A nanobody against a spider mite prefoldin subunit

The target is probable prefoldin subunit 6 from Tetranychidae, the spider mites. Its site combines two helices, which carry N41, V44, E47, R80 and Y83, with a β-strand running from S55 to I61.

Target sequence: MESKNMSTKLADEIAKFNNLQKEYQKVCTTHQQLDEQLNENKIVKQEFDLLDESSAVYKLIGPALIKQELKEAKDNVQNRIKYISTEMKKQEELLKRIEKQQLEQKEVIGKLQKQG

Starting nanobody, 126 residues: QVQLQESGGGLVAAGGSLRLSCAASGNFLGDRNAGWYRQAPGKERELVASISIGGTTNYADSVKGRFTISRDNAKNTVYLAMASLKPEDTAVYYCAAFLILKGVIPGEPDIVVMYWGQGTQVTVSS

The two are predicted to dock like this:
Amino acid sequence: MESKNMSTKLADEIAKFNNLQKEYQKVCTTHQQLDEQLNENKIVKQEFDLLDESSAVYKLIGPALIKQELKEAKDNVQNRIKYISTEMKKQEELLKRIEKQQLEQKEVIGKLQKQG
Amino acid sequence: QVQLQESGGGLVAAGGSLRLSCAASGNFLGDRNAGWYRQAPGKERELVASISIGGTTNYADSVKGRFTISRDNAKNTVYLAMASLKPEDTAVYYCAAFLILKGVIPGEPDIVVMYWGQGTQVTVSS
Repeated sequence: MESKNMSTKLADEIAKFNNLQKEYQKVCTTHQQLDEQLNENKIVKQEFDLLDESSAVYKLIGPALIKQELKEAKDNVQNRIKYISTEMKKQEELLKRIEKQQLEQKEVIGKLQKQG
Repeated sequence: QVQLQESGGGLVAAGGSLRLSCAASGNFLGDRNAGWYRQAPGKERELVASISIGGTTNYADSVKGRFTISRDNAKNTVYLAMASLKPEDTAVYYCAAFLILKGVIPGEPDIVVMYWGQGTQVTVSS
């Protein structure tokens, strides 16, 4: 039982691969959510050049809307875009690391299957 | 330049009905949440009803069961059907289109970008 036979070792390595797949999916979901937020903020940044007296920007604090100066709002959106872009790059790097780990694990599984 | 144009206001007897419309140019309302606010003399502007991009509606307690918000994205128009009107519903009604930008930096509040219409008067006589 404690000595690793080929079935147990293969099952362990397949489980590791499945966990990498789950991790990959979670990172993809996070990246997609960030991309949606990035697009929303970019649209608003473009619209700030078109604002007139019929429009306003607010901070939402609980149920309250607190009016915000346009210059401050522009800076806010620019900082958000930078933050989101940085977070998306981190997710992209993590995806590349997981892909490499998946390839390495696939080779381990492949060698074990040939030994059997 | 986006222009929100309300119509359908007027004078109506208590118990009566009105239907407000809000039209925008292009596809402006299809990409945004929409709502109706009202402001009575001497009071702050308050939310009456809102409808999200996905069609989820929300109503102030004072109008639930009497008012219905809807949208027609093909016509780029938002409606407020008002029934069982009361004198306390007397106000200027404003159409609004808005985007909510969720906070992304820890501790940052949400930001609302709001576009207002010019307003339409609704007067309910007793």

Residues are numbered sequentially along each chain, without an antibody numbering scheme. All structures and outcomes here are model predictions, and none has been measured.

The binder works mainly through CDR3. Its residues 101 to 109 lie largely against the helices, while the backbones of D110, V112 and M114 hydrogen-bond to target L60, Y58 and A56, like an added strand in a sheet. Every edit is on the binder, and each mutant is built from and compared with the current lead, initially the starting design.

The first mutant combines I105->P, E108->D and M114->E in CDR3. I105 rests on target Y83, E108 forms a salt bridge with target R80, and M114 lies against target Y58. Together the edits are predicted to be tolerated, with no real gain, so the lead stays. P105 and E114 keep the old contacts, but the shorter D108 no longer holds R80, and binder W116 loses its hydrogen bonds. The salt bridge appears dispensable in this setting.

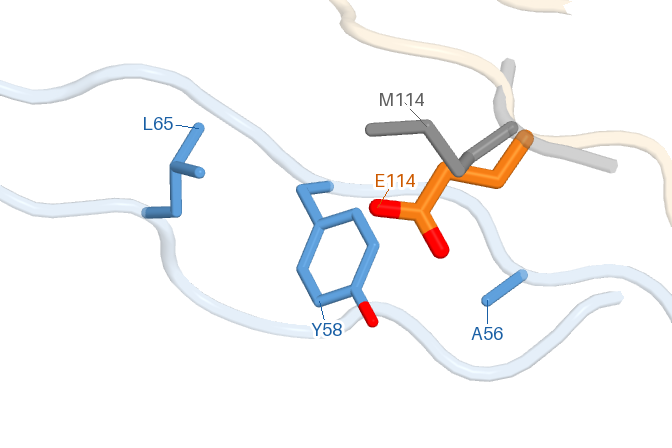
M114->E beside target A56, Y58 and L65, with the old side chain gray, the new one orange and target residues blue. Dashes in these pictures mark polar contacts in a single prediction; the text follows the consensus of the predictions, so the two can differ.

G103->A adds a methyl group to a CDR3 glycine that only grazes target R80. Predicted affinity is essentially unchanged, and the edit is not kept. The alanine merely brushes target Q37 and R80, probably burying too little surface to matter.

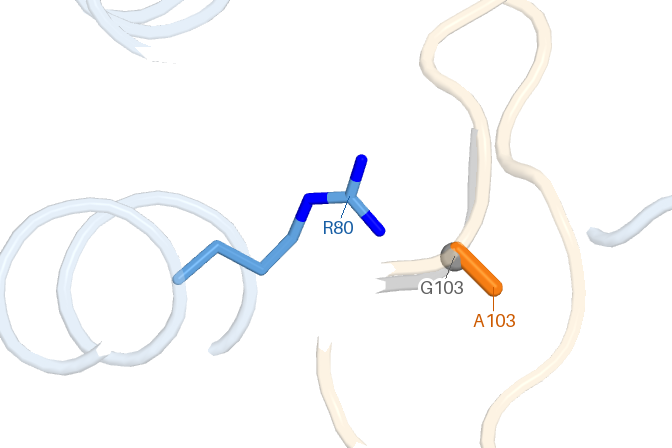
G103->A near target R80.

Next come L101->P and P106->T. L101 lies against target E40 and V44 and hydrogen-bonds to R80 through its backbone, while P106 hardly reaches target Y83. This mutant comes out behind in the prediction and cannot be placed reliably on the target. Moving a proline's backbone constraint from one position to another may reshape the loop, though either edit could be responsible.

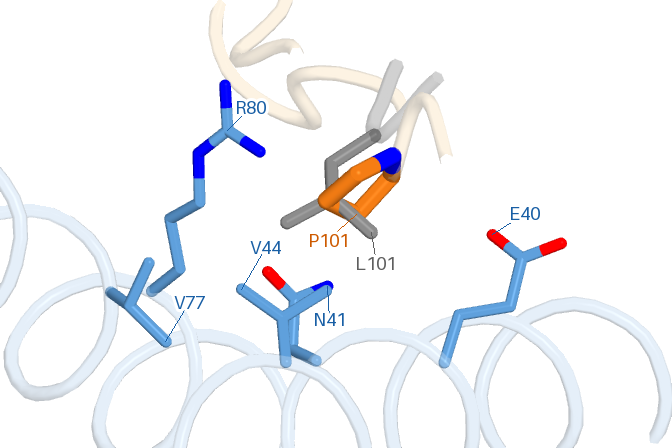
L101->P with target E40, N41, V44, V77 and R80.

L101->T changes the same leucine, together with P109->A, where the proline touches target K59 and its backbone bonds to R80. Predicted affinity increases, and this becomes the current lead. A109 keeps the proline's contacts. T101 keeps the leucine's and adds hydrogen bonds to target N41 and R80. A small hydroxyl side chain plausibly suits this polar rim better than leucine does, although the two edits are not separated.

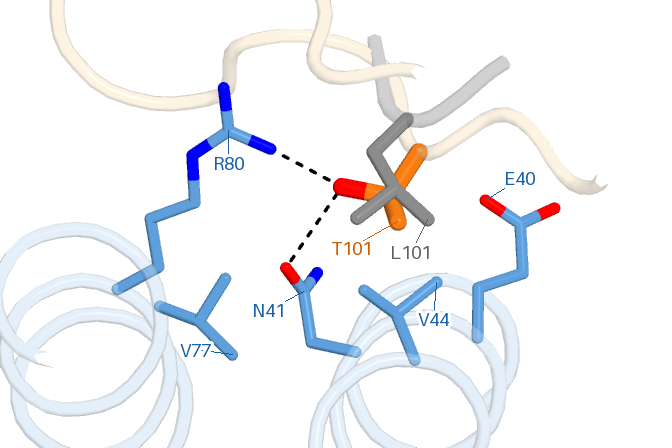
L101->T with target E40, N41, V44, V77 and R80.

T101->L restores the leucine in place of that hydrogen-bonding threonine, alongside K102->P, at a lysine that engages target R80 through its backbone. The pair is predicted to bind worse. P102 preserves the backbone bond, but L101 touches only V44. The lost polar contacts at 101 are a likely cause, though the proline may contribute.

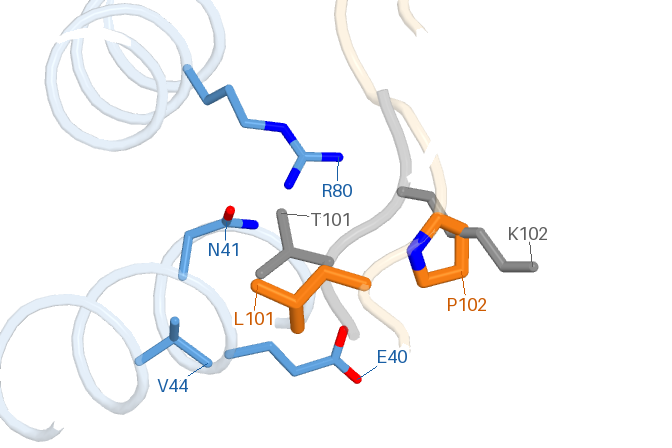
T101->L and K102->P with target E40, N41, V44 and R80.

T101->L is then paired with D110->S, at the aspartate that lies against target L60 and pairs with its backbone. The mutant comes out behind in the prediction. S110 maintains the pairing, whereas L101 again touches only V44 and binder A109 loses its bond to R80. The shared edit strengthens the suspicion that leucine fits poorly here.

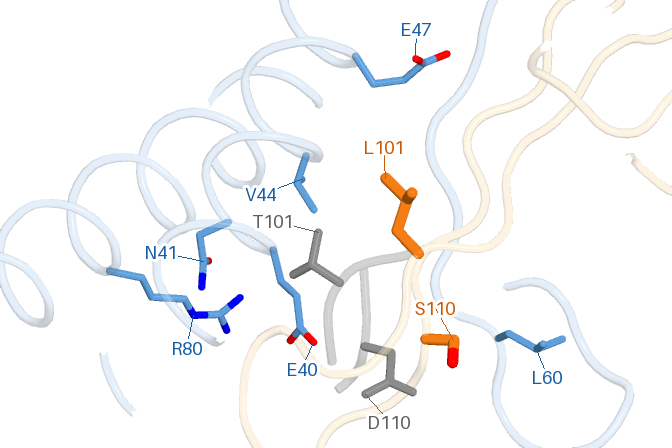
T101->L and D110->S with target E40, N41, V44, E47, L60 and R80.

R32->N, T101->H and E108->Y alter three polar anchors: the salt bridge from CDR1 to target E47, the threonine's bonds to N41 and R80, and the salt bridge to R80. The combination is predicted to be severely damaging, and no dependable binding geometry emerges. Rings at 101 and 108 might crowd R80, but no single edit can be blamed.

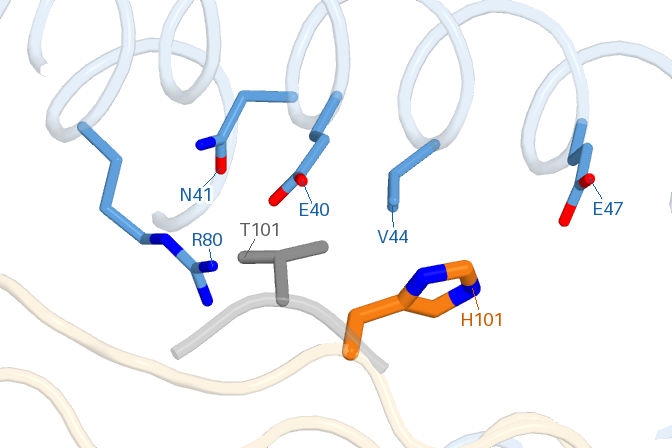
T101->H with target E40, N41, V44, E47 and R80.

E108->I and M114->S replace the glutamate beside target R80 and the methionine covering target Y58 and L65. Predicted affinity decreases sharply, and the binder's placement is uncertain. Since the first mutant tolerates losing the salt bridge, that loss alone is an unlikely explanation. Serine may be too short to cover Y58, or branched isoleucine may strain the loop.

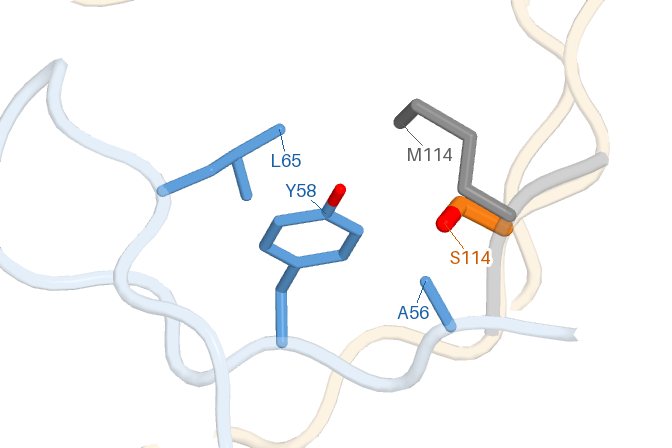
M114->S with target A56, Y58 and L65.

Y115->K acts alone at the end of CDR3, where the tyrosine hydrogen-bonds to target E47 and touches L51 and S55. The edit is predicted to be advantageous and joins the current lead. K115 forms a salt bridge with target D52 and a hydrogen bond to S54. With both E47 and D52 nearby, this patch probably prefers a flexible cation to an aromatic ring.

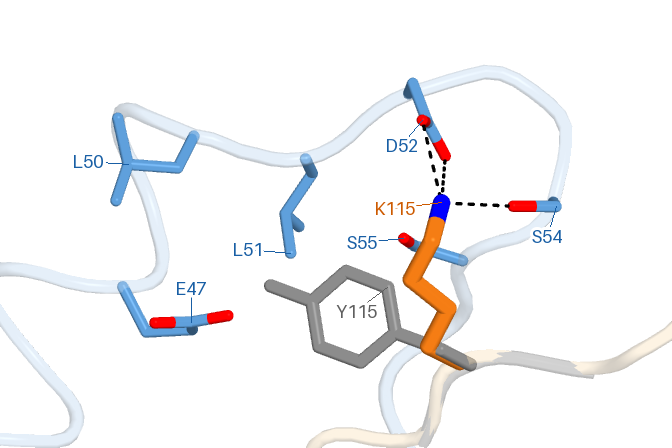
Y115->K with target E47, L50, L51, D52, S54 and S55.

D110->G removes the side chain from a residue whose backbone pairs with target L60. The prediction puts it level with the current lead, which is retained. The pairing survives, although binder T101 loses its backbone bond to R80 and M114 leaves L65. Position 110 seems to contribute mainly through its main chain.

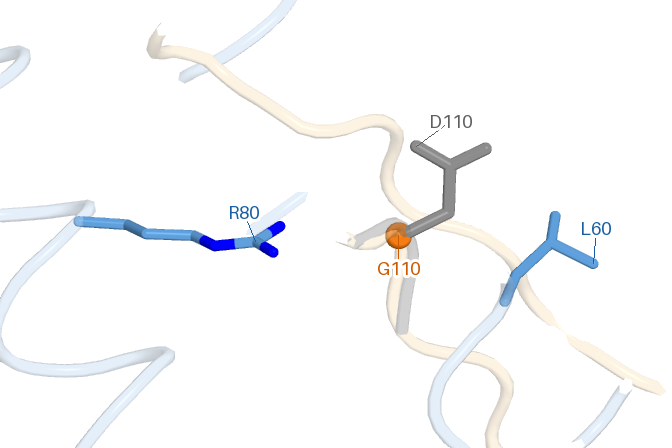
D110->G with target L60 and R80.

V113->Y enlarges the valine that meets target F48. This mutant is predicted to bind worse. The tyrosine reaches target V44, V57 and V77 as well as F48, but binder L99 loses touch with E47, and T101 with E40 and N41. The ring probably wins its extra contacts by pushing the neighboring loop out of place.

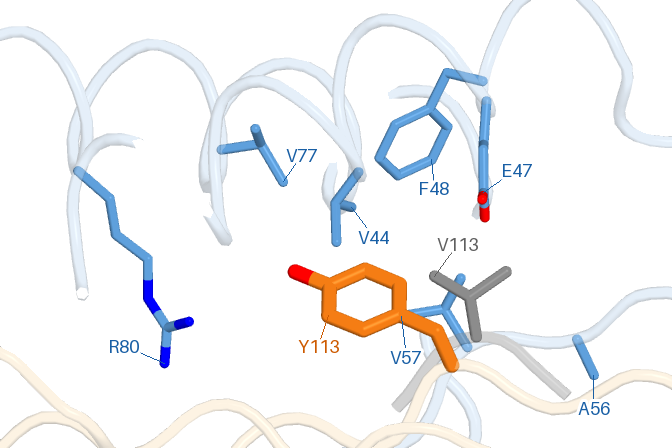
V113->Y with target V44, E47, F48, V57, V77 and R80.

I111->F and M114->F put aromatic rings where isoleucine leans on target R80 and methionine on target Y58 and L65. The result falls far behind in the prediction. F114 retains the methionine's contacts, and F111 spreads to target V57, K59, Q68 and N76, yet L99 and T101 lose the same contacts as with V113->Y. Added bulk along this strand may again disturb the fit against the helix, though the rings are not tested separately.

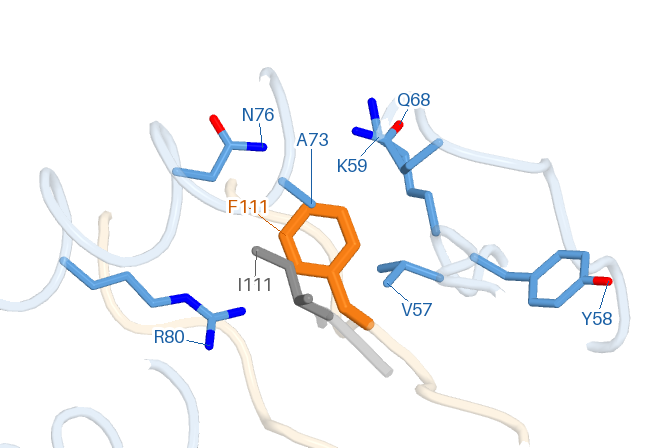
I111->F with target V57, K59, Q68, A73, N76 and R80.

R32->W, T101->S and V104->I come together. R32 forms a salt bridge with target E47, T101 sits by target N41, V44 and R80, and V104 rests on target Y83 and I84. The mutant comes out ahead in the prediction and becomes the current lead. W32 lies against E47, S101 hydrogen-bonds to N41 and R80, and I104 reaches R80 in addition to the valine's partners. Binder K115 exchanges D52 for E47 as its salt-bridge partner. Closer nonpolar contact with the hydroxyl preserved may explain the gain, but the credit belongs to the set.

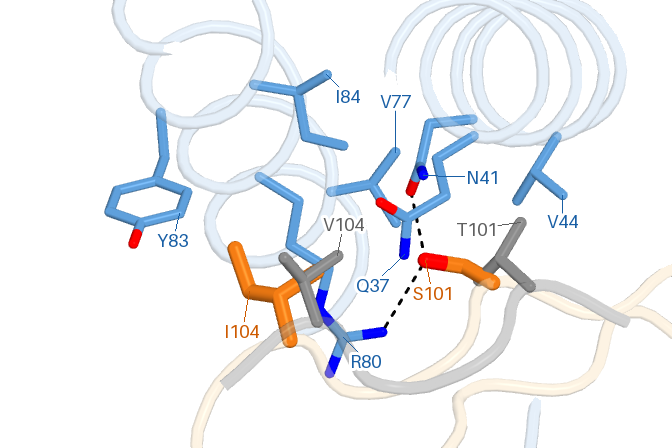
T101->S and V104->I with target Q37, N41, V44, R80, Y83 and I84.

V112->D and M114->G change residues that pair with the target's strand, with the valine resting on L60 and the methionine on Y58 and L65. The predicted damage is large, and the complex cannot be modelled with confidence. Aspartate and glycine both favor strands poorly, and together they probably weaken the pairing while stripping away its nonpolar cover.

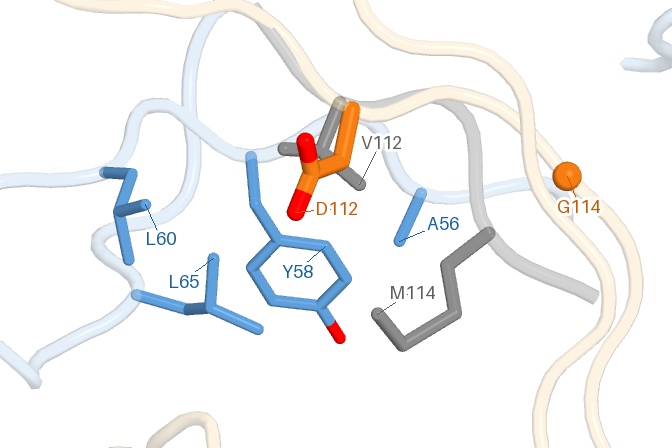
V112->D and M114->G with target A56, Y58, L60 and L65.

S101->L, K102->R and D110->N replace the serine bonded to target N41 and R80 and the residues whose backbones hold target R80 and L60. This mutant is predicted to bind much worse. R102 and N110 keep their backbone bonds, but L101 only lies against E40 and V44, and binder L99 leaves I43 and E47. Loss of the hydroxyl is the likeliest cause, consistent with the earlier returns to leucine, though it is not isolated.

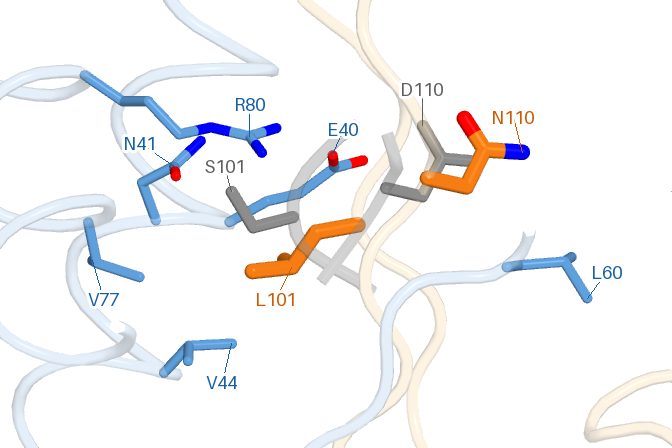
S101->L and D110->N with target E40, N41, V44, L60, V77 and R80.

The best design overall carries R32->W, L101->S, V104->I, P109->A and Y115->K. It is predicted to bind far better than the start, with a confidently modelled interface.

Final sequence: QVQLQESGGGLVAAGGSLRLSCAASGNFLGDWNAGWYRQAPGKERELVASISIGGTTNYADSVKGRFTISRDNAKNTVYLAMASLKPEDTAVYYCAAFLISKGIIPGEADIVVMKWGQGTQVTVSS

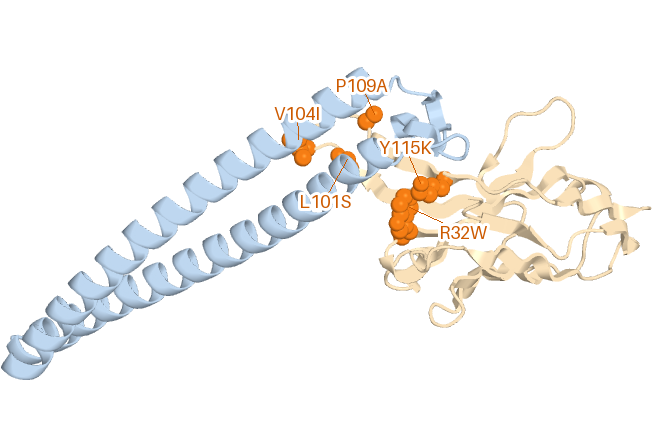
The final complex, with the target pale blue, the binder pale orange and side chains that differ from the start as orange spheres.

The predictions favor a binder that pairs with the target's strand through positions 110, 112 and 114, continuing to W116, while surrounding target R80 with hydrogen bonds from 101, 102 and 109. They favor serine or threonine at 101 beside N41, an aliphatic side chain at 104 against Y83 and I84, and lysine at 115 near the acidic E47 and D52. Tryptophan at 32 and alanine at 109 are part of the best design, without separate evidence for either.

Along the strand, the favored side chains are isoleucine at 111, valine at 112 and 113, and a long, flexible one at 114, whereas 110 can do without a side chain. The predictions argue against tyrosine at 113 and, on the evidence of combined edits, against leucine, proline or histidine at 101, rings at 111 and 114, aspartate at 112, and very small residues at 114. Extra contacts from a larger side chain appear to be a poor trade when the rest of CDR3 loses its fit against the helices.